# Exploring a minibinder for a DinB-like domain-containing protein

Target sequence: MNQPTNVPEYWLRGPLTDPAGSGQTVPALLQPAAHALLQARDDIRHALVGFPDSALWVRPAGLASVGFHLQHIAGVQDRMLTYARHEALTDAQFAALKQEGHPTAGQDTVAALLDRLSQQTDRTLAALCQTDPATLPDFRPVGRAGLPSTVGGLLFHAAEHSMRHTGQLLVTAKVVGNG

Starting binder sequence: GIAELEARIAQAADDGDEDRFLELHQELARESGDAEYSLRVLRKYESQLPDFVAKLLEDVDGLI

Folding the sequences together gives this model.
Amino acid sequence: MNQPTNVPEYWLRGPLTDPAGSGQTVPALLQPAAHALLQARDDIRHALVGFPDSALWVRPAGLASVGFHLQHIAGVQDRMLTYARHEALTDAQFAALKQEGHPTAGQDTVAALLDRLSQQTDRTLAALCQTDPATLPDFRPVGRAGLPSTVGGLLFHAAEHSMRHTGQLLVTAKVVGNG
Amino acid sequence: GIAELEARIAQAADDGDEDRFLELHQELARESGDAEYSLRVLRKYESQLPDFVAKLLEDVDGLI
Repeated sequence: MNQPTNVPEYWLRGPLTDPAGSGQTVPALLQPAAHALLQARDDIRHALVGFPDSALWVRPAGLASVGFHLQHIAGVQDRMLTYARHEALTDAQFAALKQEGHPTAGQDTVAALLDRLSQQTDRTLAALCQTDPATLPDFRPVGRAGLPSTVGGLLFHAAEHSMRHTGQLLVTAKVVGNG
Repeated sequence: GIAELEARIAQAADDGDEDRFLELHQELARESGDAEYSLRVLRKYESQLPDFVAKLLEDVDGLI
């Protein structure tokens, strides 16, 4: 993969700001998460240039499809942000989770899935900008069992998990998209 | 403390009081700050309260 030599990867770039144009900088402690989220988005966009809609749901060797990874990356970000706000998931969020891996209305083309991922990434970045760094160690329950996490843990997981699935998506796209 | 909460959880399980069990388990999770430990405690009751524990684990598994 050749990238322009004068456009460094996000982890080498300077501080990121709110994509909504408020001028707010992502807090220093959350810049690594912001860098990872943008790297994931950009790597996925690049990898799926020319990727056919018909290949979205192919499961190579029974493994997760490209469509699943796109839906899951956006879904995990949405769910981790909800937990970071000290909120339970809504019925709509549970329904969306159960549909990951399946074509649904408005999520059945590469263009539509990329657009939803970009919109979610912008929401996640905005949430990072709005996070008071003093709250990062604050307790946040996860799930009905109330498993212990923190604001910082949830926001990091949103980025870490996005990158984990991006790596899988890139390989999967090569395997199923052009053989 | 943690030991007292575990004893109360055991009693709630013996009583079949799922609402009380859940309340106590959530408090145990909060006080311990340890998700692995909290899940380990929950799984102790898979035989005694199989449908209830399965529901809680499904809730957790579906959110990660």

The site on this DinB-like protein has two parts. One is a stretch of strands and loop from F139 to P148, with R144 in the loop. The other is a mostly helical surface that includes Y83, F94 and several histidines. The 64-residue binder starts with helices 2 and 3 against the first part and helix 4 touching both. Residues numbered above 64 always belong to the target, and all substitutions are in the binder.

All structures and binding outcomes here come from computation, not measurement. Each mutant is compared with the parent sequence, meaning the best design so far.

## 1. K55M

What happens when methionine replaces a lysine in helix 4?

Prediction: K55M is predicted to improve binding and joins the parent sequence. K55 holds a positive charge near target R144, whereas neutral M55 packs against that arginine. Removing the repulsion probably helps. Binder L56 also gains contact with target A145, and the G62 backbone forms a hydrogen bond to target R79.

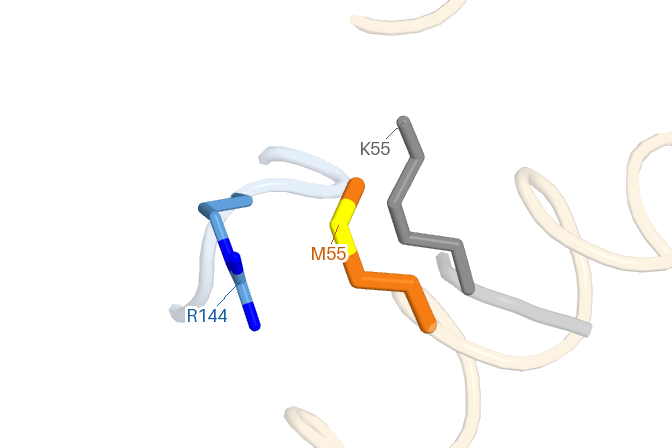
K55M beside target R144, with the old side chain in gray, the new one in orange and the target in blue. The close-ups each come from a single predicted structure, whose polar contacts are dashed; the text counts only contacts that most of the models share.

## 2. L22F + R30G + L56F

How do two phenylalanines and a glycine fare in helices 2 and 4?

Prediction: Together they are predicted to impair binding severely, and no reliable pose emerges. In the parent, L22 skims target R144 and A145, L56 packs against both, and R30 rests on target F139. The rings may crowd the loop, while glycine removes a packing side chain and can loosen a helix. These effects cannot be separated.

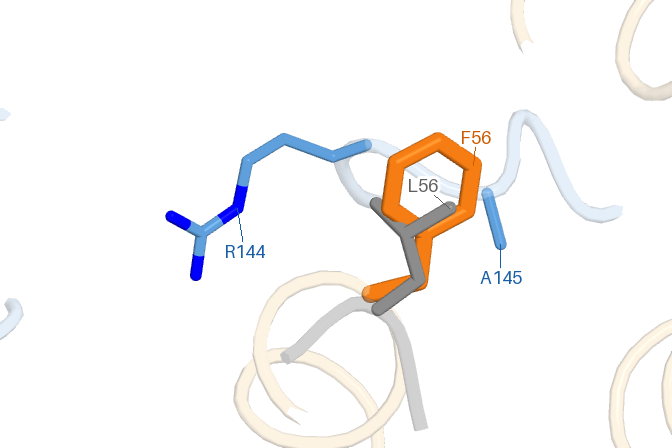
L56F with target R144 and A145.

## 3. D59K + I64Y

What follows from a charge reversal in helix 4 plus a terminal tyrosine?

Prediction: This pair is predicted to impair binding. D59 makes a salt bridge with target R144, hydrogen bonds to its backbone and packs against it and F94. K59 holds no lasting contact, plausibly because the arginine repels it. Y64 keeps the backbone hydrogen bonds to target H72 and H161 and adds packing against H161.

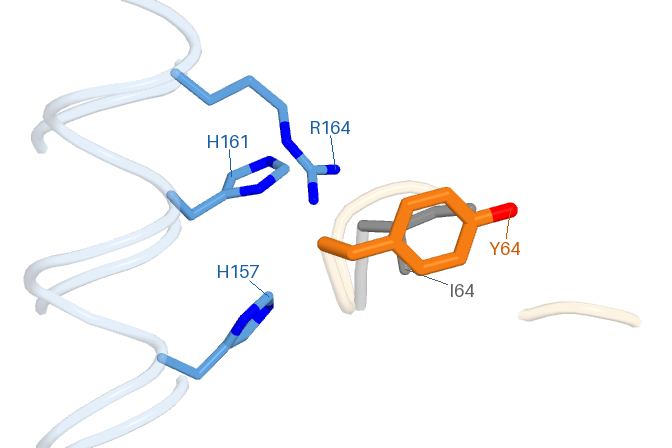
I64Y with target H157, H161 and R164.

## 4. L22Y + S38W

What do aromatic rings do at two positions that only graze the target?

Prediction: The model expects them to impair binding greatly. L22 in helix 2 lies near target R144 and A145, and S38 in helix 3 near L147 and P148. The mutant cannot be placed with confidence, so crowding is only a possible explanation.

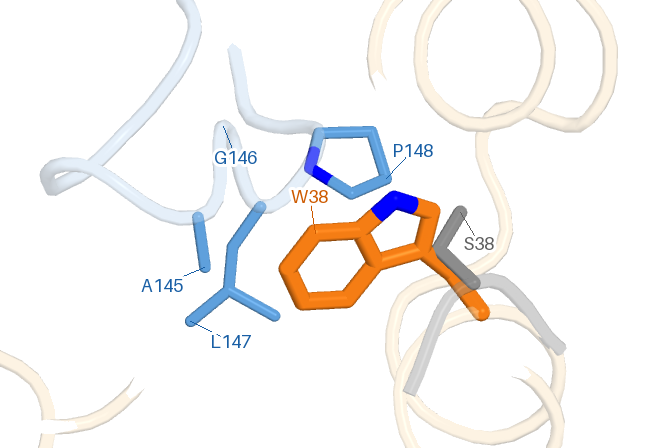
S38W with target A145, G146, L147 and P148.

## 5. I64Y

What does the terminal tyrosine do alone?

Prediction: I64Y leaves predicted binding about the same and is not kept. Its backbone hydrogen bonds to target H165 instead of H72 and H161, and the contacts from L56 to target A145 and from G62 to target R79 disappear. This neutral result points to D59K as the cause of the setback in mutant 3.

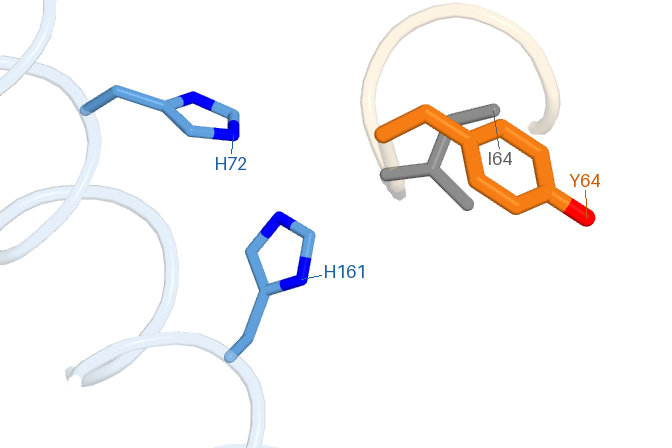
I64Y with target H72 and H161.

## 6. G33W + L56D

How does a loop tryptophan combine with an aspartate in helix 4?

Prediction: The combination is predicted to impair binding sharply. G33 only brushes target P148, whereas W33 packs against F139, P148 and T150. D56 retains the leucine's contacts and adds a salt bridge to target R144. However, L63 loses target V142, and I64 its hydrogen bond to H72. The contacts do not explain so large a drop; losing a flexible glycine or partly burying a charge may contribute.

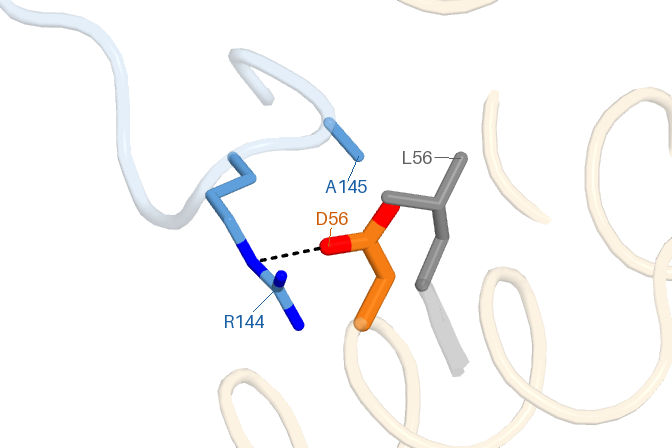
L56D with target R144 and A145.

## 7. D59W

What if a large aromatic replaces the aspartate in helix 4?

Prediction: D59W is predicted to impair binding. Tryptophan still lies against target F94 and R144, but the salt bridge and the hydrogen bond to the R144 backbone are gone. So are the bonds from G62 to target R79 and from I64 to H72. With mutant 3, this suggests that the aspartate's polar contacts matter beyond its packing.

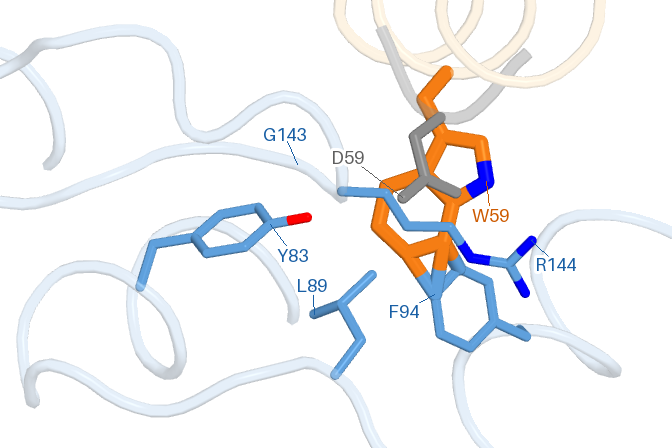
D59W with target Y83, L89, F94, G143 and R144.

## 8. H25F + Q26R + A35S

What comes of these three substitutions in helices 2 and 3?

Prediction: They are predicted to improve binding, and all enter the parent sequence. F25 trades histidine's hydrogen bond to the target A145 backbone for packing against A145 and L147, nonpolar partners that suit its ring. R26 preserves glutamine's bond to the R144 backbone. S35 exchanges packing against target P148 for a bond to its backbone, and L63 loses target V142. No single substitution can be credited.

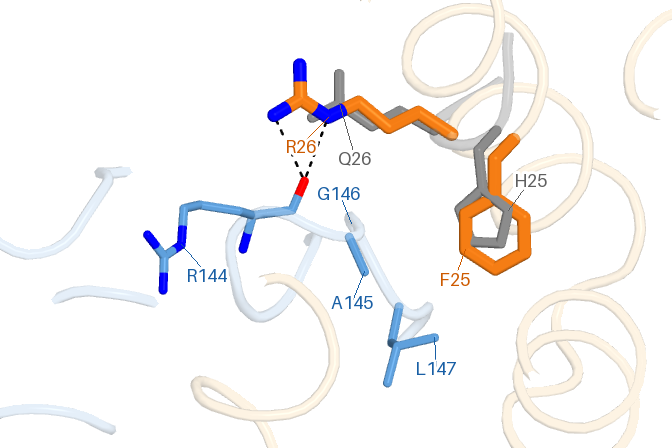
Q26R and H25F with target R144, A145, G146 and L147.

## 9. L39Y

How does tyrosine compare with leucine in helix 3?

Prediction: Computed binding is essentially unchanged, so L39 stays. The leucine packs against target L147, which tyrosine hardly reaches. Other contacts shift both ways: for example, D59 gains a hydrogen bond to target Y83 but stops packing against R144, while L63 gains V76 and L56 loses A145. The changes may roughly cancel.

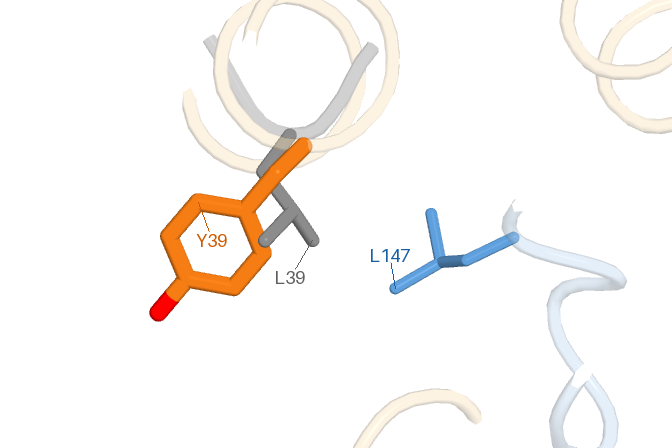
L39Y with target L147.

## 10. S38F

What happens when a small serine in helix 3 becomes phenylalanine?

Prediction: S38F is predicted to impair binding severely. Serine makes only glancing contact, while the ring packs along target A145 through P148. Meanwhile F25 loses target A145, and S35 its hydrogen bond to P148. Despite added packing from A29 and S35, the ring may be disturbing a better arrangement.

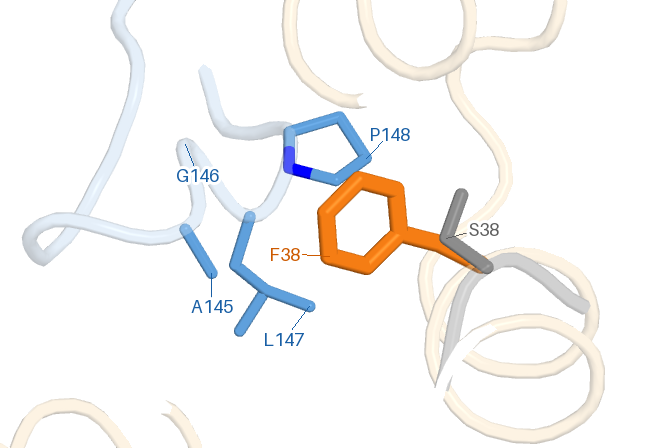
S38F with target A145, G146, L147 and P148.

## 11. A29Y

What is the effect of tyrosine at position 29 in helix 2?

Prediction: On its own, A29Y is expected to impair binding greatly, leaving no dependable pose. A29 lightly touches target G146, L147 and P148. Its methyl group may occupy a narrow gap that cannot hold a ring.

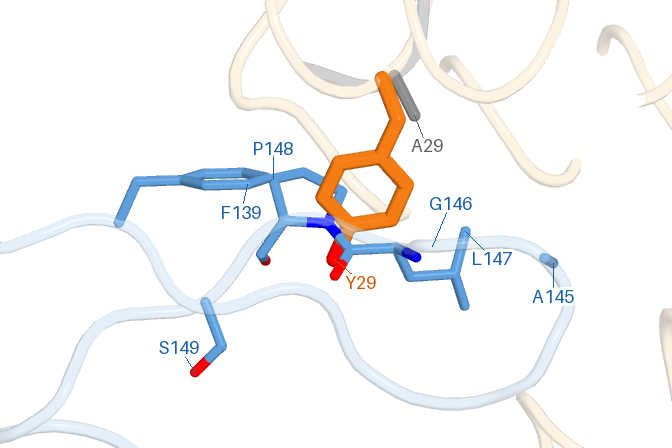
A29Y laid onto the parent's pose, with target F139 and A145 through S149.

## 12. R26V + A29I + M55I

How do three branched, nonpolar side chains fare in helices 2 and 4?

Prediction: The trio is predicted to impair binding heavily, and its placement is uncertain. In the parent, R26 and M55 both engage target R144, while A29 sits close to G146 through P148. Valine cannot make a side-chain hydrogen bond, I29 may be too bulky, and beta-branched residues are less favorable in helices. Any of these could contribute.

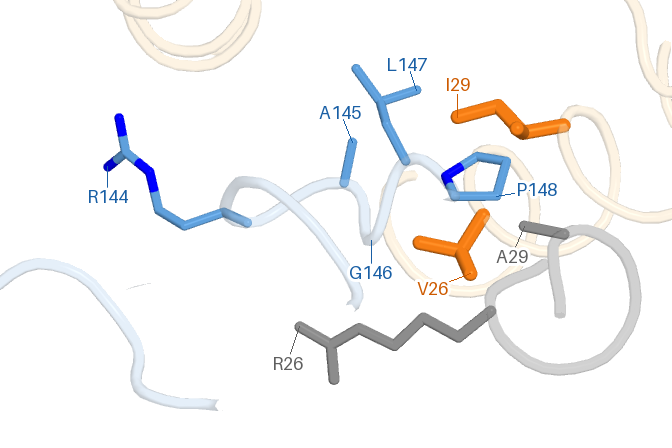
R26V and A29I with target R144 through P148.

## 13. S35A + I64R

What if alanine returns to helix 3 and the chain ends in arginine?

Prediction: This pair is predicted to improve binding, and the mutant becomes the parent sequence. A35 packs against target P148 again, replacing serine's hydrogen bond. The R64 backbone bonds to target H72, H161 and H165, where I64 bonds only to H161. L63 gains target V76, and D59 loses F94. Arginine may help position the chain end, though neither substitution is tested alone.

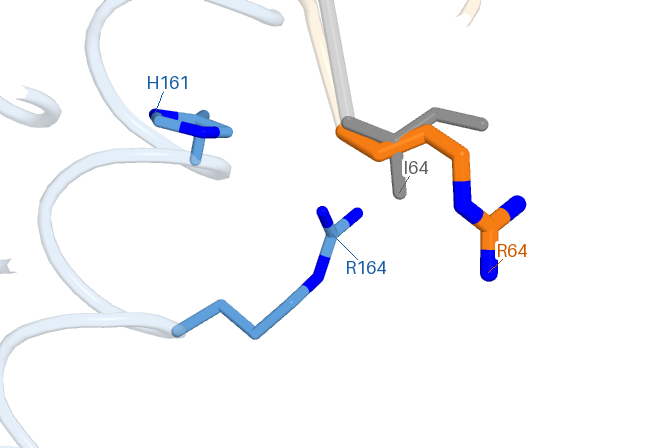
I64R with target H161 and R164.

## 14. R26E + M55D

What do two acidic residues do near target R144?

Prediction: They are predicted to impair binding sharply. In helix 2, E26 gives up the hydrogen bond to the R144 backbone and touches target P141 instead. In helix 4, D55 scarcely meets R144, losing methionine's packing and backbone bond. F25 also loses target L147. Neither acid forms a salt bridge, suggesting that opposite charge alone cannot replace well-placed contacts.

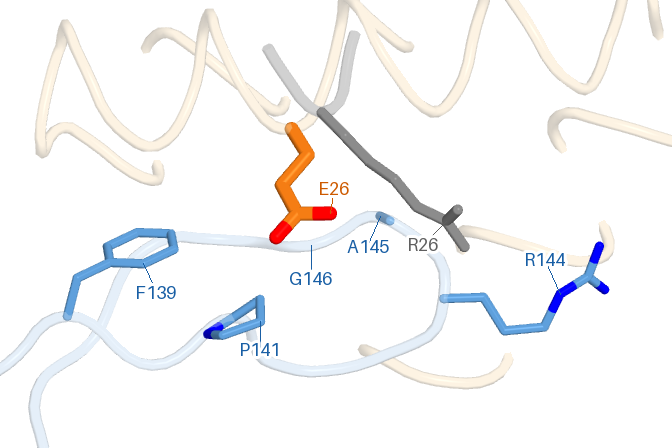
R26E with target F139, P141, R144, A145 and G146.

## 15. A29L + R64K

How does leucine in helix 2 combine with a terminal lysine?

Prediction: Modelled binding is greatly impaired. K64 keeps the backbone bonds to the target histidines. L29 packs against target L147, which alanine only grazes, and E58 gains a salt bridge to R144. Yet F25, R30 and A35 lose target L147, F139 and P148, respectively. Given mutant 11, the likelier cause is bulk at position 29 wedging its neighbors away.

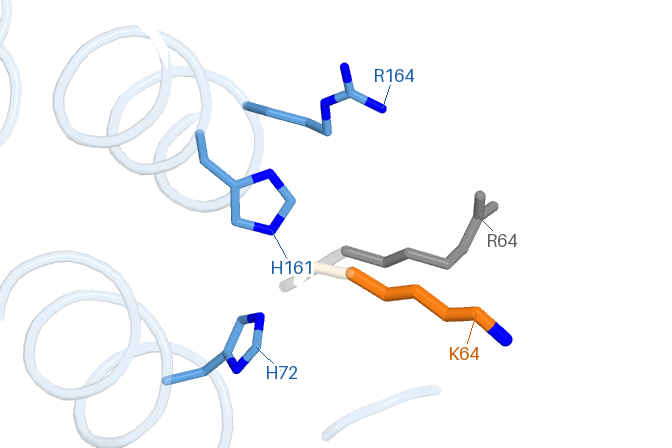
R64K with target H72, H161 and R164.

## 16. F25P + R26W + D34E

What follows from proline and tryptophan in helix 2, plus a longer acid in the next loop?

Prediction: This set is predicted to impair binding severely, with no trustworthy pose. It replaces both the ring lying against target A145 and L147 and the arginine bonded to R144, whereas D34 only skims P148. Proline may also distort the helix, but the individual effects are unresolved.

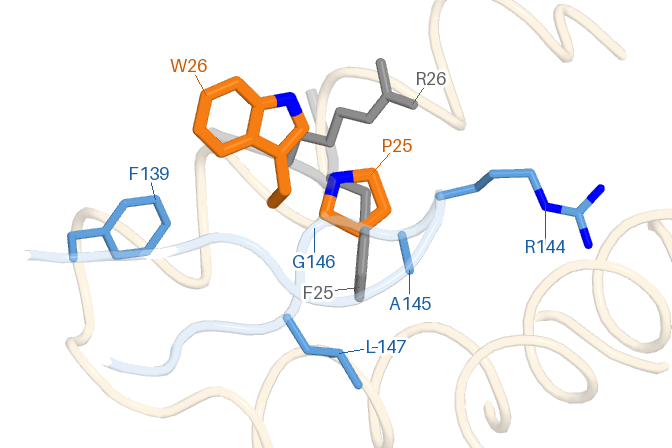
R26W and F25P laid onto the parent's pose, with target F139 and R144 through L147.

## 17. F25W

How does one aromatic residue compare with another in helix 2?

Prediction: F25W is predicted to impair binding greatly, and the model finds no convincing placement. Phenylalanine fits against target A145 and L147. Tryptophan's larger double ring may exceed the available space, although there are no reliable new contacts to confirm this.

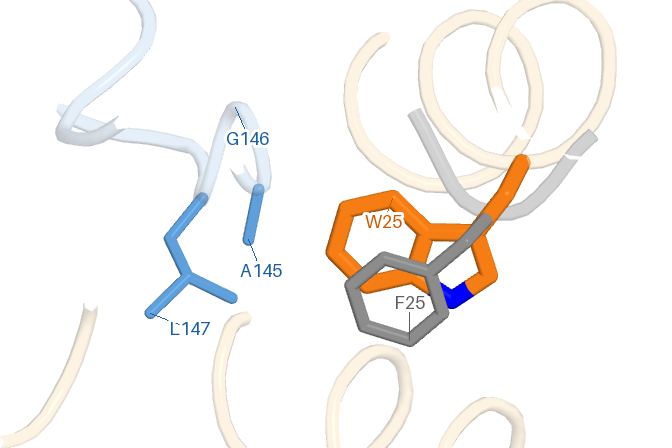
F25W with target A145, G146 and L147.

## 18. F25I + R30F + D34L

What do these nonpolar substitutions do in helix 2 and the following loop?

Prediction: They are expected to impair binding, so the parent sequence stands. I25 keeps target A145 but loses L147. F30 rests on target F139 as arginine does, and L34, like aspartate, hardly meets P148. Elsewhere D59 regains target F94 and L56 loses A145. Isoleucine's shorter reach is a plausible cause, but it is not isolated.

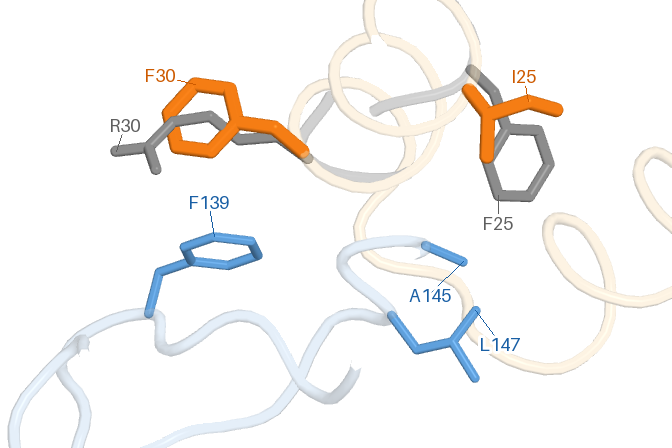
F25I and R30F with target F139, A145 and L147.

## The resulting design

The best design is mutant 13: GIAELEARIAQAADDGDEDRFLELFRELARESGDAEYSLRVLRKYESQLPDFVAMLLEDVDGLR

It carries H25F + Q26R + K55M + I64R, with position 35 back at its original alanine. Together these substitutions are predicted to improve binding greatly over the start, and the interface is modelled with confidence.

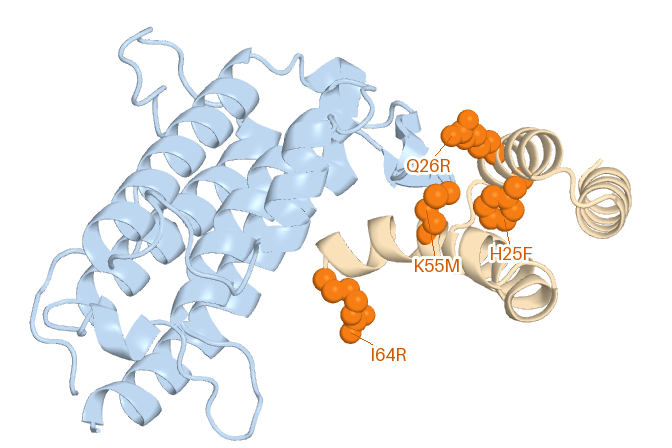
The final complex, with the target in pale blue, the binder in pale orange and side chains that differ from the start as orange spheres.

## What this target wants from a binder

The predictions favor surrounding target R144 with both packing and polar contacts. Binder M55 and L56 supply nonpolar surface, D59 supplies the salt bridge, and D59 and R26 hydrogen bond to the R144 backbone. Along the neighboring stretch, they favor phenylalanine at 25 against target A145 and L147, with small residues at 29, 35 and 38. L39 and V60 also cover target L147, with tyrosine tolerated at 39, and R30 rests on F139.

On the target's helices, the best model packs nonpolar L63 against V76, M80 and Y83. The backbone of binder residues 62 to 64 bonds to target R79 and the histidines, and the favored design ends in arginine.

The predictions argue against lysine at 55, losing the acid at 59, tryptophan at 25, and bulk at 29 or 38. Adding acids at 26, 55 or 56 also fares poorly, though these are tested only in combinations. Light contact with this target need not mean spare room, so judge each new contact alongside those it displaces.